# Side-chain swaps in a nanobody against an AgmX/PglI C-terminal domain-containing protein

The target is an AgmX/PglI C-terminal domain-containing protein from Archangium, and the sequence used may represent a single domain. The site is a helical surface where hydrophobic side chains lie among charged ones. Every structure and outcome here is computed, and none rests on a binding measurement.

Target sequence: VPPAAEPPSSIEEGEEPMPELPPGTWDPEEVRVALRAVQPLVRECLVDAALRHPGAQTVRLRFTLEARGERGGFQRPEVVESTLQDPFVLACLLDAFADTQFSAPPGKAPLTLTHPFHFRPRKDGGP

Starting nanobody, 125 residues: EVQLVESGGGLVQPGGSLRLSCAASGFTISDYFVAWFRQAPGKEREGVSGINIAKGRTYYADSVKGRFTISSDNAKNTVYLQMNSLRPEDTAVYYCARNRGPFSIRRGPPRFGYWGKGTLVTVSS

The predicted pose of the binder on its target:
């Protein structure tokens, strides 16, 4: 039985497969830890975006994972593609990345990734 | 009392430049997210650029990226919008706005609760 889930979100989020990572850098689970760490703040940005922008949306961000000791962060986040034309939702996303820290193994070289966020307003289908 | 006073608007030919100023009083700009919006006649108001001064982060709508630059002078408590390579579609009343509360307290995108009266920019041959 899965643990108690978060309350239902007002948006639906798409999934994208983990990209192949360069050998000798971060492994996929370490990247997933980082992405899970930023997800709560990203979700708050996307919920607001969905209230103002109907339909399916994609925002693609580029950022660099860097570790310092046992902590990691996202450096130099930038928007590389967006269906949104709302600079302040994009600002929210960039700040979510810039403000998030996560547990990371020591000694990892910086890794630059591009990651999409696919989302749309949740359709209310009735009982 | 929070006040935002825009200045620097005017008539300019396409390809020209203008610098808008937003003089703030009643608060310290470095504690907030400050933004420029614009509204052309008959159109909805749209975000143009914003600055999180404390963190040194700037943001731009795609339509103005590369042409407009937002900046601040904390000693003068003033935010600027340098507008280069102006086009007729940049014609609008430009408004300065501040978010409702200190940016670090709130989650999600900034929500703007304080607005200036605006300054008119006309780009015409």
């Amino acid at each position: 039985v899965p643990p108690a889930a978060e309350p239902p979100s007002s948006i639906e989020e798409g999934e994208e497969p983990m990209p192949e990572l360069p050998p000798g850098t971060w492994d996929p689970e370490e990247v997933r830890v980082a992405l899970r760490a930023v997800q709560p703040l990203v979700r708050e940005c996307l919920v607001d975006a969905a209230l103002r922008h109907p339909g399916a949306q994609t925002v693609r961000l580029r950022f660099t994972l860097e570790a310092r000791g046992e902590r990691g962060g996202f450096q130099r986040p930038e928007v590389v593609e967006s269906t949104l034309q709302d600079p302040f939702v994009l600002a929210c996303l960039l700040d979510a990345f810039a403000d998030t820290q996560f547990s990371a193994p020591p000694g990892k070289a910086p890794l630059t990734l591009t990651h999409p966020f696919h989302f749309r307003p949740r359709k209310d289908g009735g009982p | 009392e929070v006040q935002l006073v825009e200045s620097g608007g005017g008539l300019v030919q396409p390809g020209g430049s203008l610098r808008l100023s937003c003089a703030a009083s009643g608060f310290t700009i470095s504690d907030y997210f400050v933004a420029w919006f614009r509204q052309a006649p008959g159109k909805e108001r749209e975000g143009v650029s914003g600055i999180n001064i404390a963190k040194g982060r700037t943001y731009y709508a795609d339509s103005v990226k590369g042409r407009f630059t937002i900046s601040s002078d904390n000693a003068k408590n003033t935010v600027y919008l340098q507008m280069n390579s102006l086009r007729p579609e940049d014609t609008a009343v430009y408004y300065c706005a501040r978010n409702r509360g200190p940016f670090s307290i709130r989650r999600g995108p900034p929500r703007f609760g304080y607005w200036g009266k605006g300054t008119l920019v006309t780009v015409s041959s």

Residues are numbered sequentially along each chain, not by an antibody scheme. Initially, binder F33, A35, F37, P110 and F112 surround target F88. In CDR2, binder K55 pairs with target D99, R57 with D95 and D99, and Y59 hydrogen-bonds to D95. In CDR3, binder R107 lies against target L41 and E44. Each round alters the parent sequence, meaning the best design so far, and is judged against it.

## Round 1: F103K+P109Y

The F103K+P109Y variant's predicted grip on the target is looser than before. Binder P109 rests on target D48, V89 and C92. The larger tyrosine gives up C92, reaches R52 and F88, and hydrogen-bonds to D86, while binder R107 leaves E44. Position 103 has no lasting contact either way. The added contacts bring no net benefit, and the parent stays.

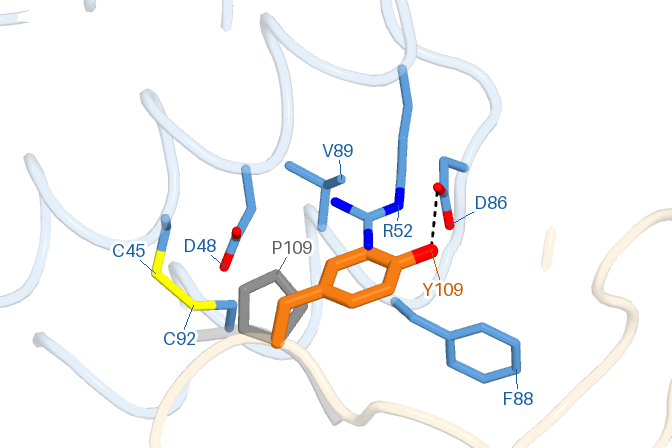
P109Y beside target D48, R52, D86 and F88, with the old side chain gray, the new orange and target residues blue. These views use one predicted model apiece and draw its polar contacts as dashes; the text goes by what most predictions agree on, which may be fewer bonds.

## Round 2: F33N+R57I+Y59F

Binding-wise, F33N+R57I+Y59F is predicted to be severely impaired. The variant cannot be placed reliably, so only the parent's contacts offer clues. The swaps remove a ring from target F88, the charge that pairs with D95 and D99, and the hydroxyl that bonds to D95. Any of these losses could matter.

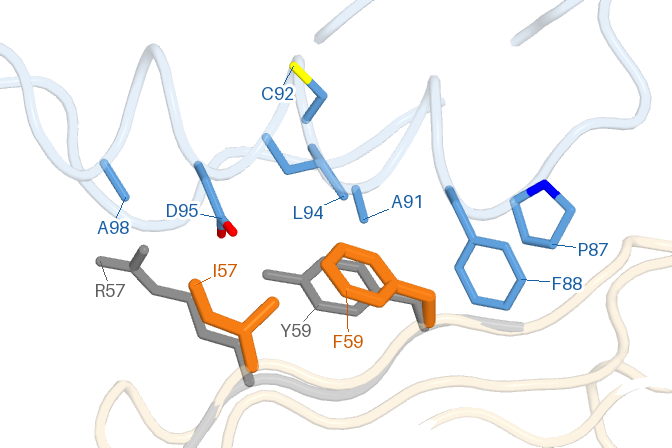
Y59F and R57I, laid onto the parent's pose, near target A91, L94 and D95.

## Round 3: P109Y+P110D+R111N

Assuming the binder acquires P109Y+P110D+R111N, the complex is expected to be less stable. Binder Y109 now meets target A91 and C92 and hydrogen-bonds to D95, while N111 only grazes D48. Replacing P110 removes a contact with F88 and sets a carboxylate near target D48, where repulsion may contribute. The starting sequence remains the parent.

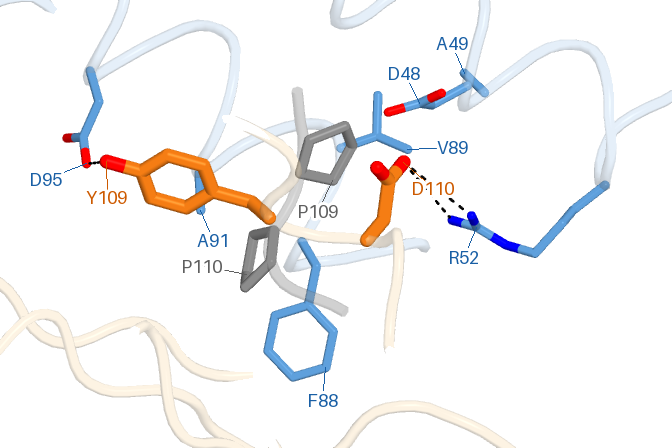
P109Y and P110D with target D48, F88, A91 and D95.

## Round 4: A35E+Y59F+P109W

Our model suggests that A35E+Y59F+P109W greatly hinders recognition of the target. No dependable pose emerges. Glutamate at binder position 35 would put a charge against the nonpolar ring of target F88, Y59F again removes the hydroxyl serving D95, and tryptophan needs far more room than P109. Their effects cannot be separated.

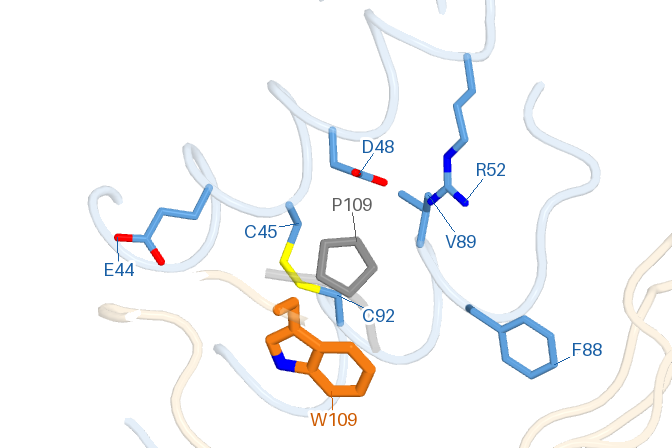
P109W, laid onto the parent's pose, near target D48, V89 and C92.

## Round 5: G50Q+P109A+F112L

The computed grip of G50Q+P109A+F112L is far looser than the parent's, and its placement is uncertain. Binder G50 lies at the edge of target F88, where glutamine might crowd the ring. F112L takes an aromatic partner from that same ring, and P109A trims the side chain facing D48, V89 and C92.

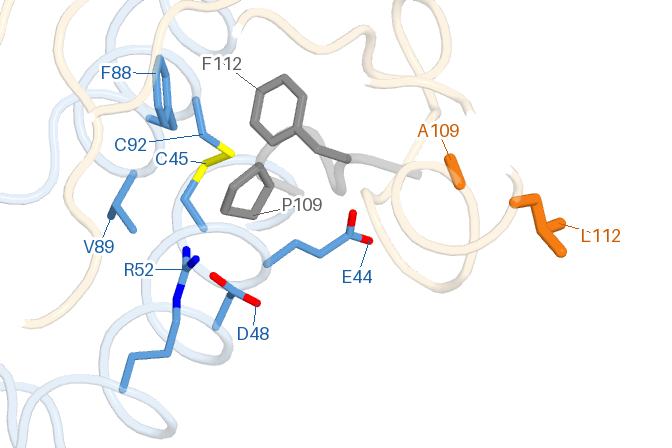
P109A and F112L, laid onto the parent's pose, near target D48, F88 and C92.

## Round 6: F103N+G108L+F112L

For F103N+G108L+F112L, predicted binding is badly impaired, again without a trustworthy pose. Binder F103 has no persistent contact to lose, but G108 skims target E44 and C92, and leucine could obstruct that approach or restrict the loop. F112L recurs, which hints that the ring beside F88 matters without isolating its effect.

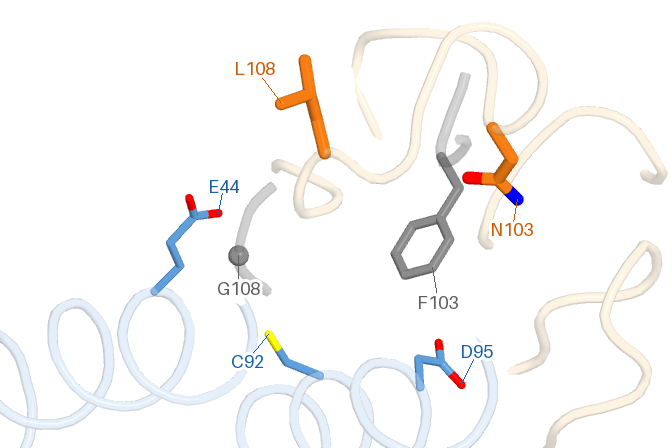
G108L and F103N, laid onto the parent's pose, with target E44, C92 and D95.

## Round 7: G101D+P110D

With G101D+P110D, the complex is expected to be more stable, and this variant becomes the parent sequence. Neither aspartate holds a steady contact, and the P110 contact with target F88 disappears. Instead the pose shifts: binder I105 settles on target L41 and C92, and R57 reaches A98, while the salt bridge from K55 to D99 is lost.

Binder R107 moves from E44 to lie against F88 and C92 and pair with D95, and P109 moves from D48 to R52. Replacing a glycine and a proline plausibly reshapes CDR3. Unlike in round 3, D110 shows no close approach to D48, so its surroundings seem to matter.

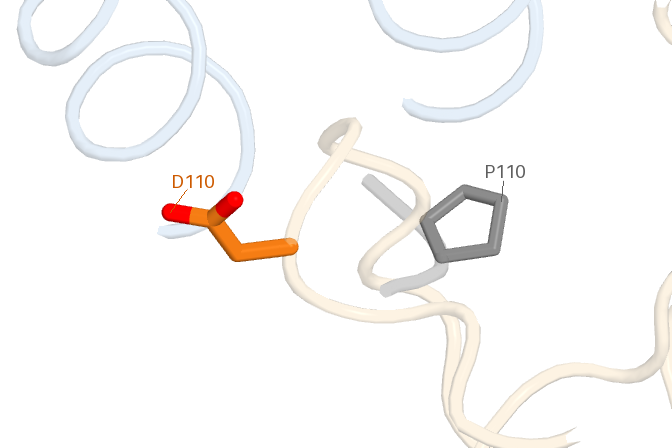
P110D, with the old binder laid onto the new pose and no target residue near enough to draw.

## Round 8: R107M+P109W

The model suggests that R107M+P109W strongly hinders recognition. Methionine cannot keep the salt bridge from binder R107 to target D95, and it also leaves F88 and C92, making a backbone hydrogen bond with D48 instead. W109 meets R52, as proline did. Binder K55 regains D99, but Y59 loses L94 and F112 loses F88, so the hydrophobic center appears to loosen.

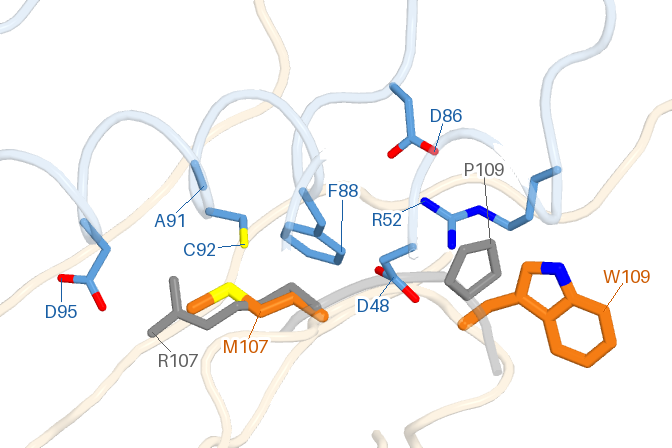
R107M and P109W with target D48, R52, F88, C92 and D95.

## Round 9: F33W+R107Q

The F33W+R107Q variant's modelled grip is much looser than before, and no pose is convincing. Tryptophan may be too bulky for the place binder F33 occupies beside target F88. Glutamine is shorter than R107 and lacks its charge for D95. The round 7 parent is retained.

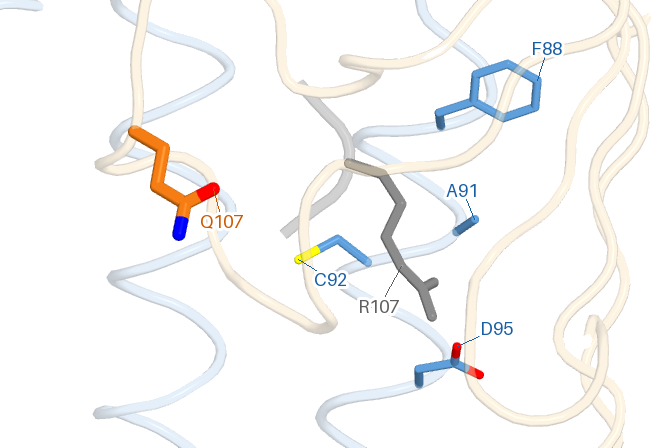
R107Q, laid onto the parent's pose, near target F88, C92 and D95.

## Round 10: R100K+R107Y+R111N

In binding terms, R100K+R107Y+R111N is predicted to be improved, and all its swaps pass into the parent sequence. Binder Y107 keeps target F88 and C92, adds A91, and replaces the salt bridge to D95 with a hydrogen bond. A charge therefore seems dispensable here if the side chain both covers the hydrophobic surface and reaches D95.

Binder N111 hydrogen-bonds to target D48, which R111 only brushed, and R57 trades contact with A98 for packing against D95. Position 100 has no stable contact. The gain cannot be assigned to any one swap.

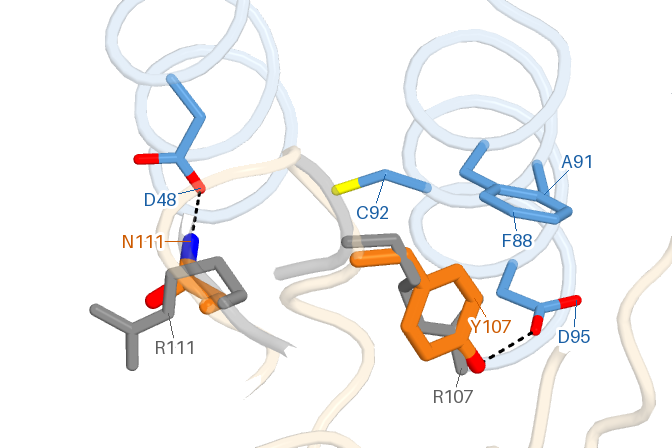
R107Y and R111N with target D48, F88, A91, C92 and D95.

## Round 11: R57K+R106Y

If the binder acquires R57K+R106Y, the complex is expected to be far less stable. Lysine keeps the charge of binder R57 but loses its salt bridges to target D95 and D99, perhaps for want of arginine's reach and broad guanidinium group. Y106 hydrogen-bonds to E44 and touches C92, but forfeits the salt bridge to D48. Binder Y59 also loses L94, and the parent is kept.

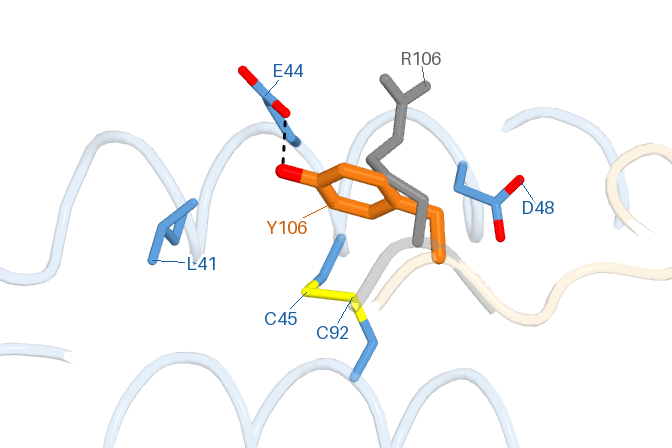
R106Y with target E44, D48 and C92.

## Round 12: D31T+P109Y

Our model indicates that D31T+P109Y enhances recognition, and both swaps are carried forward. Binder position 31 makes no steady contact, and Y109 lies against target R52 just as P109 did, so the contacts do not explain the gain. A ring may offer arginine a broader surface, or removing D31 may ease repulsion from the acidic site. P109Y also appears in rounds 1 and 3, but there it has a different pose and different companions.

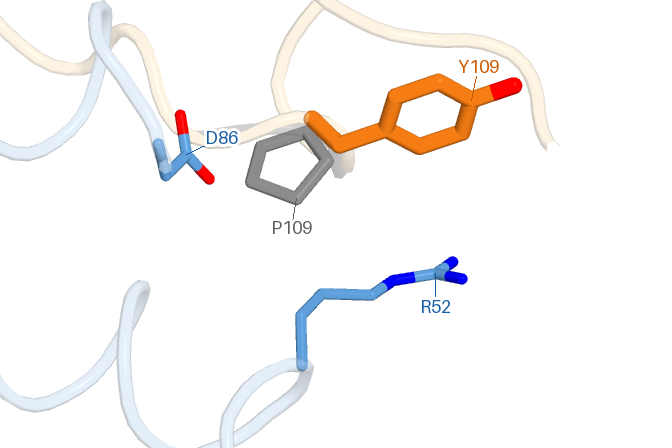
P109Y with target R52 and D86.

## Round 13: F33L+Y59R+R106K

The predicted grip of F33L+Y59R+R106K is far looser than the parent's. Binder R59 keeps target A91 and L94 and forms a salt bridge with D95, but L33 no longer holds F88, and K106 lacks the arginine's salt bridges to E44 and D48. Elsewhere, binder N52 loses its hydrogen bond to D95, Y107 loses C92 and F112 loses F88. The new ion pair apparently cannot offset these losses.

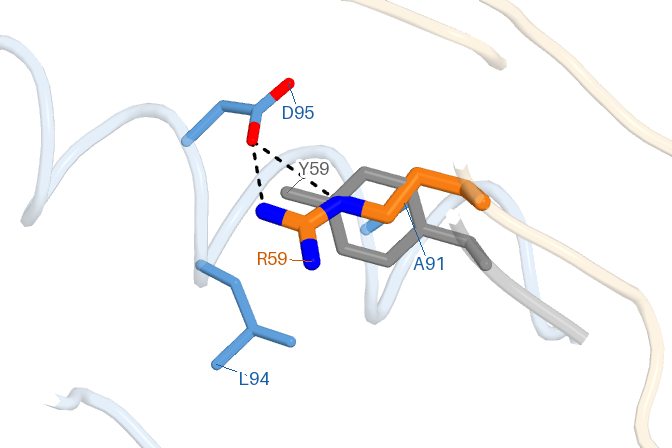
Y59R with target A91, L94 and D95.

## Round 14: G50S+R106P

Binding by G50S+R106P is computed to be heavily impaired, and the variant's position is unresolved. Proline removes the charge that binder R106 offers target E44 and D48, and it constrains the CDR3 backbone. Serine adds a polar group at binder position 50, close to target F88. Either could be responsible.

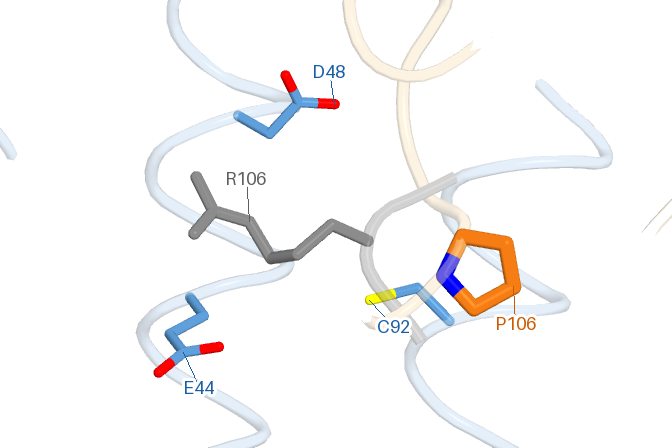
R106P, laid onto the parent's pose, near target E44, D48 and C92.

## Round 15: Y59S+Y107T+N111I

Given Y59S+Y107T+N111I, the complex is expected to be much less stable. Both tyrosines cover target A91 and hydrogen-bond to D95, and their short replacements do neither, despite keeping hydroxyls. Binder S59 meets P87 instead, T107 has no lasting contact, and I111 cannot make the side-chain hydrogen bond to D48. The pose shifts, with binder K55 regaining D99 and I105 leaving L41. The parent stands.

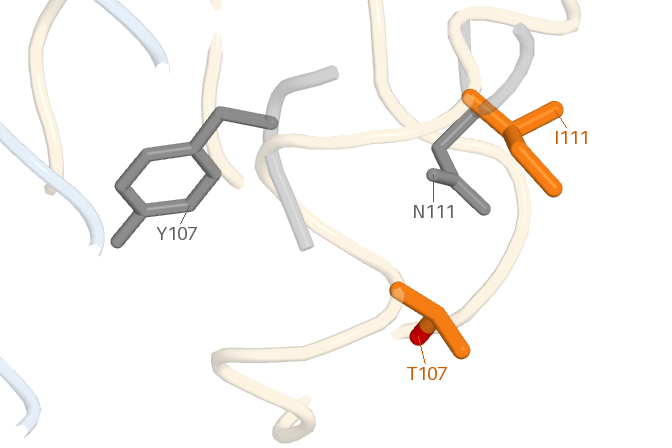
Y107T and N111I, with the old binder laid onto the new pose and no target residue near enough to draw.

## What the target asks of a binder

The best design is the round 12 variant, D31T+R100K+G101D+R107Y+P109Y+P110D+R111N. It is predicted to bind far better than the starting nanobody, with a confidently modelled interface.

Final sequence: EVQLVESGGGLVQPGGSLRLSCAASGFTISTYFVAWFRQAPGKEREGVSGINIAKGRTYYADSVKGRFTISSDNAKNTVYLQMNSLRPEDTAVYYCARNKDPFSIRYGYDNFGYWGKGTLVTVSS

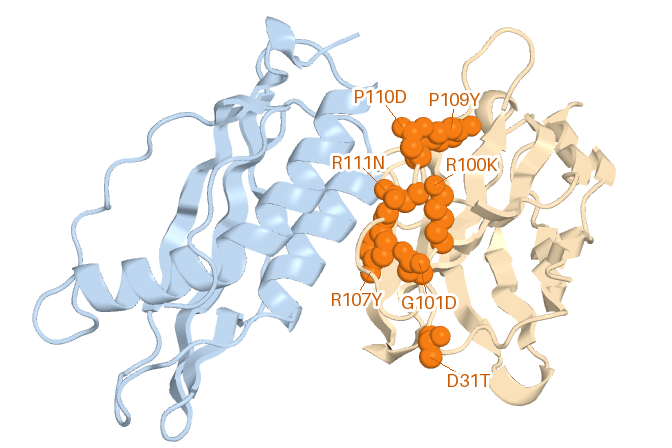
The final complex, with the target pale blue, the binder pale orange and side chains that differ from the start as orange spheres.

The predictions favor a nonpolar enclosure for target F88, built from binder F33, A35, F37, Y107 and F112. Beside it, binder I105 covers target L41, C92 and A96, and A61 meets P87. Tyrosines suit positions 59 and 107, where a ring can cover hydrophobic surface while its hydroxyl reaches target D95, which also bonds to binder N52.

At the charged margins, the predictions favor arginine at binder position 57 for target D95 and D99, and at 106 for E44 and D48. Binder N111 adds a hydrogen bond to D48, while Y109 lies against target R52 and D110 forms a salt bridge with it.

The models disfavor variants that replace either arginine, even with lysine, strip Y59 of its ring or hydroxyl, or alter F33, A35, G50 or F112 around target F88. An acidic side chain close to target D48 also appears unfavorable. Because every round combines swaps, these preferences are inferences from groups of changes, and those in CDR3 depend on the pose.